Student: What is the target?

Tutor: A DUF192 domain-containing protein from a Clostridiales bacterium. Its site combines a helical stretch with neighboring loops rich in aromatic and other nonpolar side chains.

Student: The target sequence is MKNYTNITKEGRIILENVRVAGTYFGRLRGLMMKKSFGGDGGLLLLPCRQIHTFMMKFPIDAVFLSREQEVVHIERALMPGRVTPYIKNAWSVLEAAIGFAGEYGLEVGDRLRLEGRGSPDEQ

The starting minibinder, of 91 residues, is MEERILQVFFFLTENDDGKLVLSALVSLDGKIIPDKLPSKTFDADLSEEEKDELVNEYIKEVISKLADKYNMEARVEFNGARVVTLYLREN

Predicted structure:
């Protein structure tokens, strides 16, 4: 079963149809072998505190969120073949199209909300 | 007893037959090292549960192989399924 959510900031939807990946396979696969997000607005890896982009085919923005959905770290235009820092206070990583963070003025400290079907956070 | 810190980067590719291939790279102190780690190939049409089980088993196999190679016990930190940190120490 696929989990999806929307992402809001201050009551406004900023990203729709974000796929939630909570399994080992789903988190490992991520966007590997894909040429784009397809029809998905983004990918939320949960739980996750660090990613790499080896074998990815396009750059992304990666937004690291605490358990409280606060932005704790942002990787802008993260190119394929990179490894991010380990972000101790992160709980999830939102992967979105390049330029997403800039478009919505995301900064560390911003609070986001997940608005969708149930959470896979009890893994 | 000193700890050695390894990071293991897991990734997935597709071979020419359309099968999925799990592979791993390892770094020591931030530098990729030329360890030959096993890969695991499986059918893309397996159920999501079966794929998840295979990934979990593969991760455990790689961790065990690295601990055996260094003849050490491993303390493992999961940073997400793509990255695992191993703290290896002598028994």
């Amino acid at each position: 079963m696929k989990n999806y959510t929307n992402i809001t900031k201050e009551g406004r939807i900023i990203l729709e149809n974000v796929r939630v990946a909570g399994t080992y396979f789903g988190r490992l696969r991520g966007l590997m072998m894909k040429k784009s997000f397809g029809g998905d607005g983004g990918l939320l890896l949960l739980p996750c505190r660090q990613i790499h982009t080896f074998m990815m085919k396009f750059p992304i923005d990666a937004v690291f969120l605490s358990r409280e959905q606060e932005v704790v770290h942002i990787e802008r235009a993260l190119m394929p073949g990179r490894v991010t820092p380990y972000i101790k206070n992160a709980w999830s990583v939102l992967e979105a199209a390049i330029g997403f963070a800039g478009e919505y003025g995301l900064e560390v400290g911003d609070r986001l909300r997940l608005e969708g079907r149930g959470s896979p956070d009890e893994q | 007893m000193e700890e050695r810190i390894l990071q293991v980067f897991f990734f997935l590719t597709e071979n020419d037959d359309g099968k999925l291939v799990l592979s791993a790279l390892v770094s020591l102190d931030g530098k990729i090292i030329p360890d030959k780690l096993p890969s695991k190939t499986f059918d893309a049409d397996l159920s999501e549960e079966e794929k998840d089980e295979l990934v979990n088993e593969y991760i455990k196999e790689v961790i065990s192989k690295l601990a055996d190679k260094y003849n050490m016990e491993a303390r493992v930190e999961f940073n997400g399924a793509r990255v695992v940190t191993l703290y290896l120490r002598e028994n």

Tutor: All structures and changes in binding here are predictions; none is measured.

Student: What does Phe11Leu do in the binder's first strand?

Tutor: It ranks about level with the start and is set aside. Leucine keeps contact with the target's Met55 and trades Met32 for Phe54, apparently an even hydrophobic exchange.

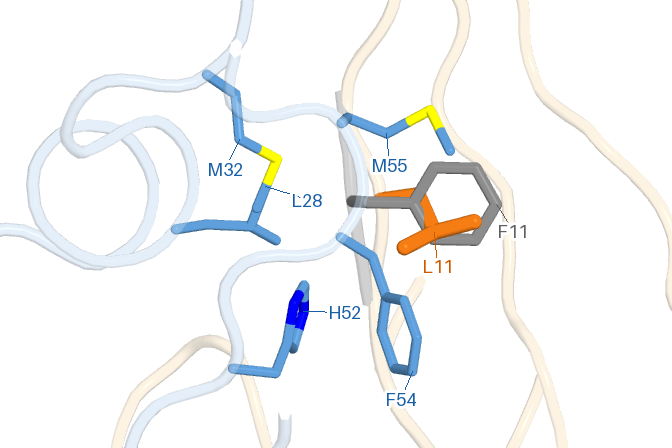
Phe11Leu near target Met32, Phe54 and Met55, with the old side chain gray, the new one orange and target residues blue. In every panel, a dashed line is a polar contact in that particular model; some don't hold up in repeat predictions, and the text doesn't count them.

Student: And Phe11Leu/Ala81Gly?

Tutor: This mutant ranks higher and becomes the current lead. Since Leu11 alone is neutral, the difference points to Gly81. Alanine in this loop rests against the target's Tyr24, Arg27 and Leu28; glycine only grazes them, while binder Gly80 gains a backbone hydrogen bond to Arg27. Removing the methyl group may let the loop settle better.

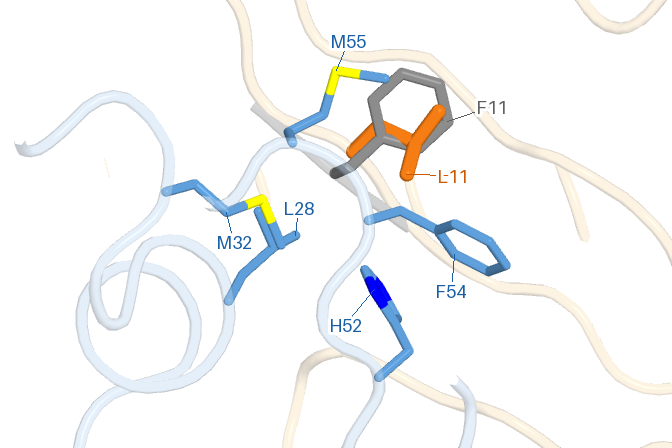
Phe11Leu beside target Met32, Phe54 and Met55.

Student: What about Leu20Tyr/Glu77Ala?

Tutor: The pair is computed to be unfavorable. Tyrosine in the second strand still meets the target's Phe25, but alanine in the fourth gives up glutamate's hydrogen bond and packing with target Tyr86. Binder Phe10 and Leu22 also lose target Leu28. Either replacement could be responsible.

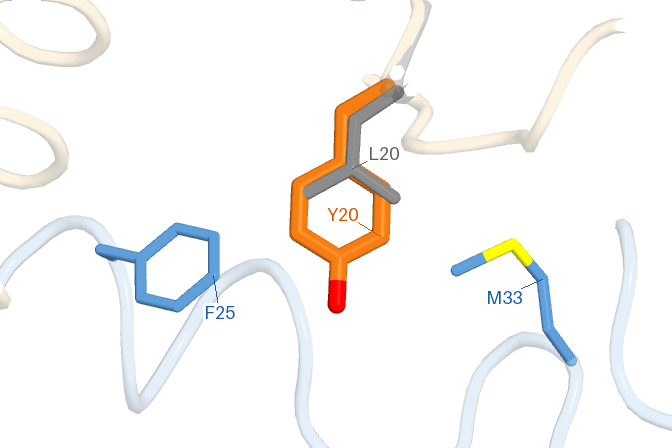
Leu20Tyr with target Phe25 and Met33.

Student: How does Phe9Asp fare?

Tutor: It ranks far lower. Phenylalanine lies against the target's His52, Phe54 and Val83. Aspartate loses Val83 and puts a charge in largely nonpolar surroundings, which is probably costly. Binder Asn79 also loses its backbone hydrogen bonds to target Arg49 and Gln50.

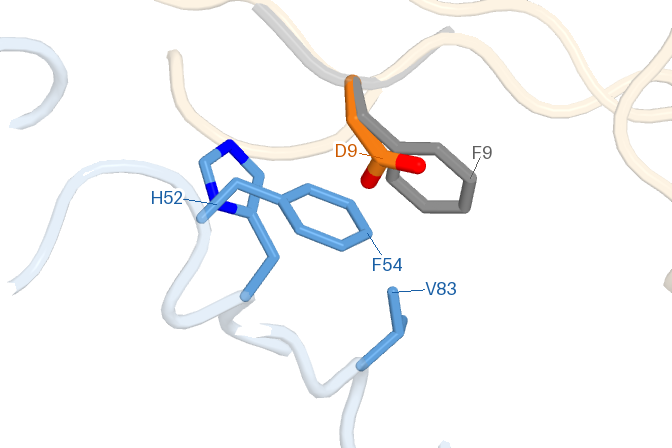
Phe9Asp among target His52, Phe54 and Val83.

Student: And Asp52Ile, in the binder's first helix?

Tutor: It is predicted to impair binding severely. Aspartate touches the target's Thr23 and Tyr24 and hydrogen-bonds to the backbone of Tyr24 and Phe25, probably capping the start of that helix. Isoleucine cannot accept those bonds and makes no lasting contact.

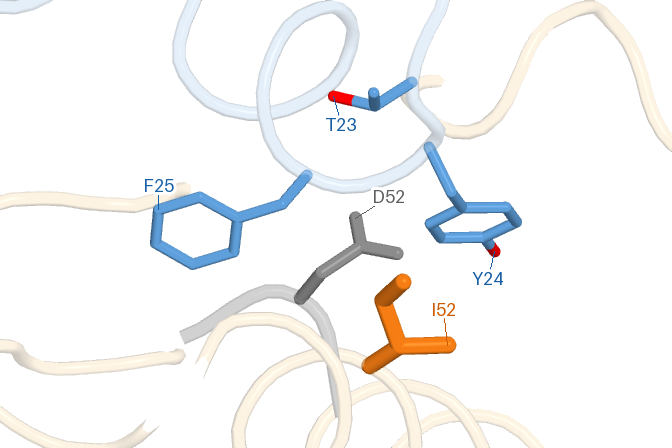
Asp52Ile facing target Thr23, Tyr24 and Phe25.

Student: What happens with Asn79Tyr/Gly80Phe?

Tutor: The mutant ranks lower. Asparagine in the fourth strand pairs its backbone with the target's Arg49 and Gln50 and makes a further hydrogen bond to Gln50; tyrosine loses all of this. Phe80 adds packing with target Tyr24, Arg27 and Pro47, which seems not to compensate.

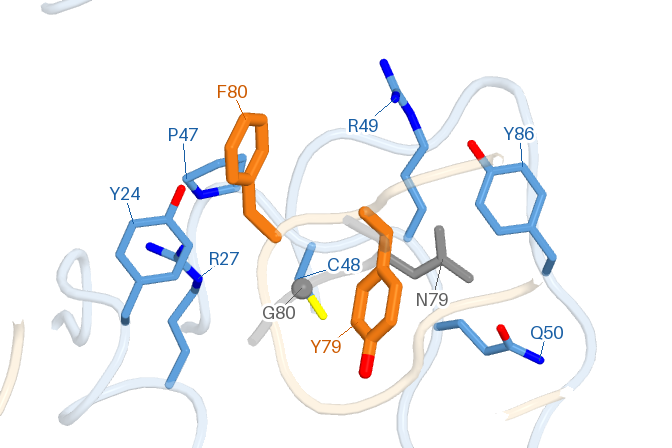
Asn79Tyr/Gly80Phe with target Tyr24, Arg27, Pro47, Arg49, Gln50 and Tyr86.

Student: And Leu12Trp/Glu48Val?

Tutor: Together they are computed to be strongly unfavorable. Leu12, in the first strand, contacts the target's Phe25, Arg29 and Met33. Tryptophan drops Met33 but reaches Met32 and Leu28, hydrogen-bonding to the latter's backbone. In the helix, Val48 loses glutamate's contact with target Phe25. The large ring may crowd the site, though its effect is not isolated.

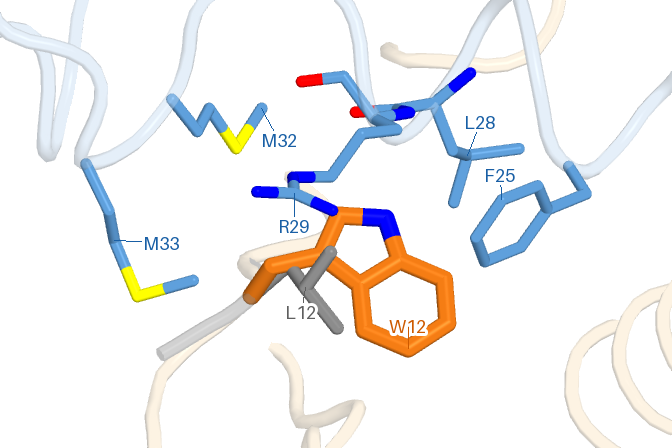
Leu12Trp amid target Phe25, Leu28, Arg29, Met32 and Met33.

Student: What of Phe10Leu/Glu48Arg?

Tutor: The ranking hardly moves, so the current lead stays. Leucine preserves both the contact with target Leu28 and the backbone hydrogen bond to His52, suggesting that the ring is dispensable. Position 48 shifts from target Phe25 to Thr23.

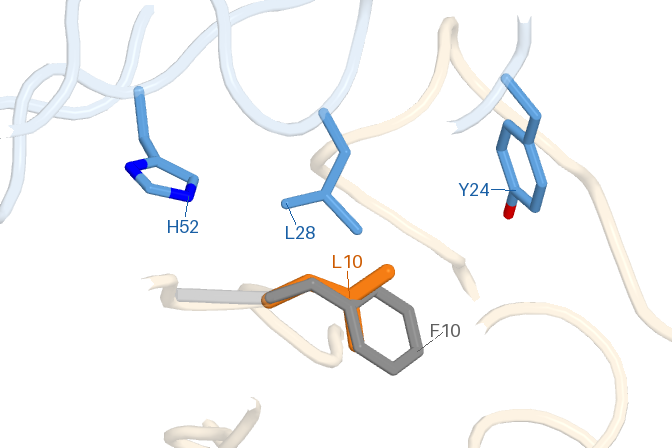
Phe10Leu near target Tyr24, Leu28 and His52.

Student: And Leu25Ile/Asp52Ala?

Tutor: That combination is predicted to impair binding. The binder's second strand loses its contact from position 25 to target Phe54, and alanine cannot hydrogen-bond to the backbone of target Tyr24 and Phe25. This fits the Asp52Ile result, although Ile25 may contribute.

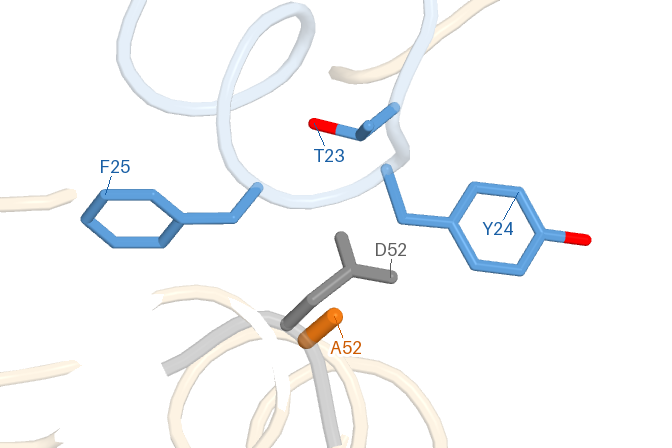
Asp52Ala opposite target Thr23, Tyr24 and Phe25.

Student: What does Asn56Lys do?

Tutor: It ranks higher and is carried forward as the current lead. Both side chains at this helix position lie against the target's Tyr24, so the contacts do not explain the gain. Lysine's longer chain and positive charge may suit the aromatic ring.

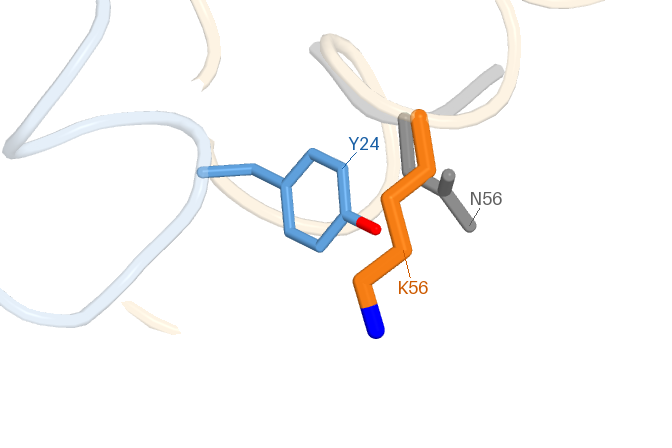
Asn56Lys beside target Tyr24.

Student: How about Phe9Trp/Gly80Leu?

Tutor: This one is computed to be unfavorable. Tryptophan retains the target's His52, Phe54 and Val83, and Leu80 retains the backbone bond to Arg27. However, binder Leu11, Leu22 and Asn79 lose their links to target Met55, Leu28 and Arg49, respectively. Added bulk at either position may disturb the fit.

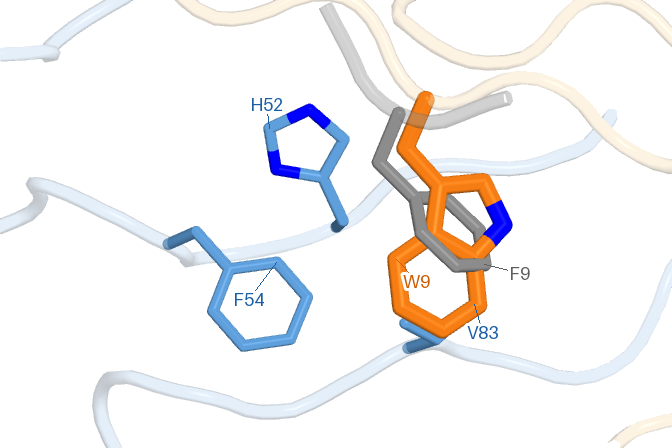
Phe9Trp against target His52, Phe54 and Val83.

Student: And Glu77Arg/Arg82Gly?

Tutor: The pair is predicted to improve binding and joins the current lead. Arg77 still lies against target Tyr86, without glutamate's hydrogen bond. In the loop, Gly82 gives up arginine's salt bridge to target Glu95 and hydrogen bonds to the backbone of Arg27 and His52. Binder Phe78 gains target Tyr24, and Leu20 regains Met33. Perhaps a less bulky loop seats better, but neither replacement can be credited alone.

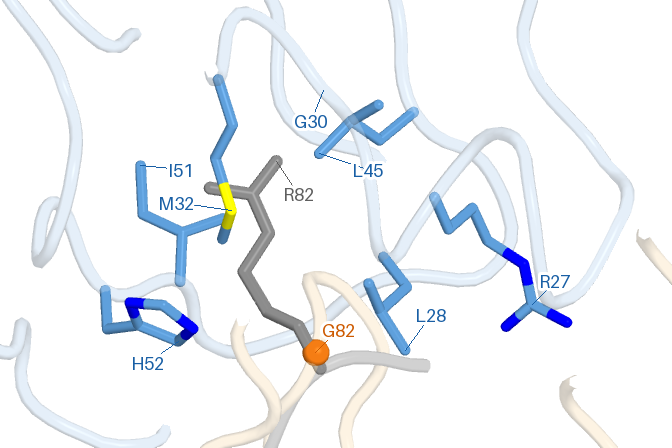
Arg82Gly near target Arg27, Leu28, Met32 and His52.

Student: What comes of Leu20Gly/Val55Phe?

Tutor: It ranks about the same and is not kept. Glycine loses the target's Phe25 and Met33, while phenylalanine in the helix adds Leu28 to valine's contacts with Tyr24 and Phe25. Loss and gain may cancel.

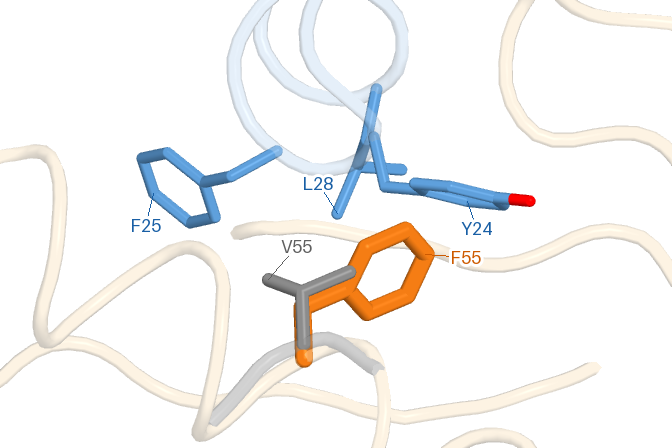
Val55Phe with target Tyr24, Phe25 and Leu28.

Student: And Phe9Tyr/Leu12Met?

Tutor: Predicted binding is essentially unchanged, and the current lead stands. Tyrosine keeps phenylalanine's partners. Methionine keeps the target's Phe25, Arg29 and Met33 and adds Leu28, so a flexible nonpolar chain seems acceptable there.

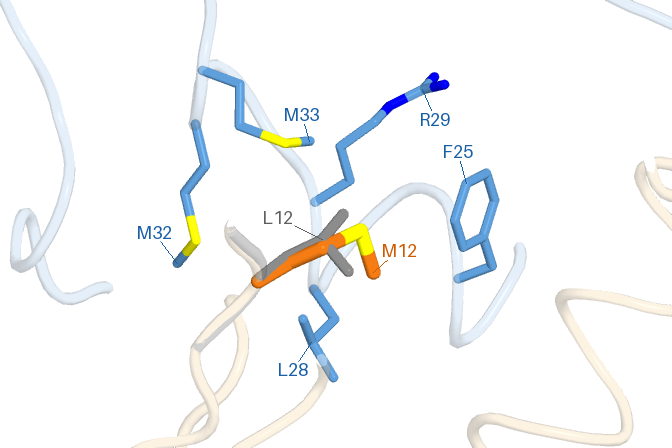
Leu12Met among target Phe25, Leu28, Arg29 and Met33.

Student: What about Thr13Ile/Gly81Leu?

Tutor: The mutant ranks much lower. Position 13, in the first strand, touches target Met55 either way. Leu81 pushes in against target Leu28, Leu45 and Ile51, while binder Phe10 and Leu22 lose Leu28. Crowding at 81 would agree with glycine's advantage over alanine, though Ile13 cannot be ruled out.

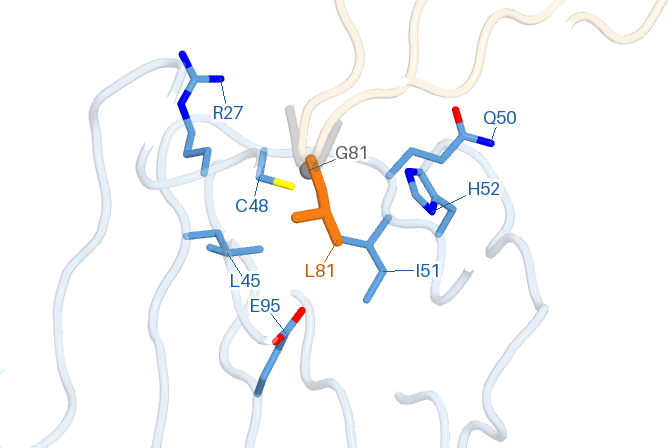
Gly81Leu near target Arg27, Leu45, Gln50, Ile51 and His52.

Student: And Phe9Tyr by itself?

Tutor: It is computed to be neutral and is not adopted. The ring still meets the target's His52, Phe54 and Val83. Binder Gln7 loses its hydrogen bond to target Gln50, with no evident net cost.

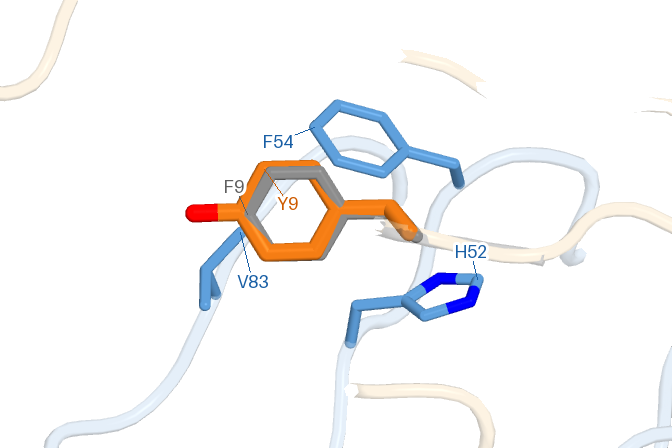
Phe9Tyr beside target His52, Phe54 and Val83.

Student: How does Ile32Leu/Asn79Pro turn out?

Tutor: It ranks lower. Binder loop position 32 stays clear of the target either way. Proline keeps the backbone bond to target Arg49 and the contact with Tyr86, but lacks both a backbone NH and a side-chain amide, and the hydrogen bonds to Gln50 vanish. That is the likelier cause.

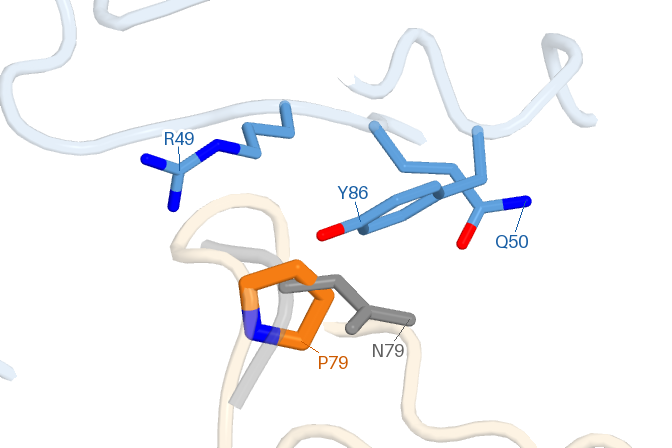
Asn79Pro with target Arg49, Gln50 and Tyr86.

Student: Which design is best overall?

Tutor: The one carrying Phe11Leu/Asn56Lys/Glu77Arg/Ala81Gly/Arg82Gly. It ranks far higher than the start, with a confidently predicted interface.

Its sequence is MEERILQVFFLLTENDDGKLVLSALVSLDGKIIPDKLPSKTFDADLSEEEKDELVKEYIKEVISKLADKYNMEARVRFNGGGVVTLYLREN

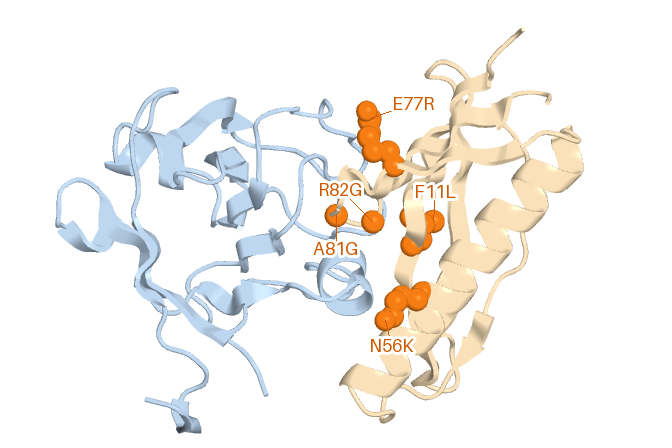
The final complex, with the target pale blue, the binder pale orange and side chains that differ from the start as orange spheres.

Student: So what does this target want from a binder?

Tutor: The predictions favor a largely nonpolar first strand: phenylalanine or tyrosine at binder position 9 against target His52, Phe54 and Val83, phenylalanine or leucine at 10 and 11, and leucine or methionine at 12 against target Phe25 and Met33.

They also favor two polar anchors on the binder: Asp52, bonded to the backbone of target Tyr24 and Phe25, and Asn79, paired with target Arg49 and Gln50. Binder Lys56 suits target Tyr24, and glycine suits position 81. Arg77 and Gly82 are supported only as a pair.

They argue against aspartate at binder position 9 and against removing either anchor. Less certainly, since these come with other replacements, they disfavor tryptophan at 9 or 12 and bulky side chains at 80 or 81, even where the bulk adds contacts.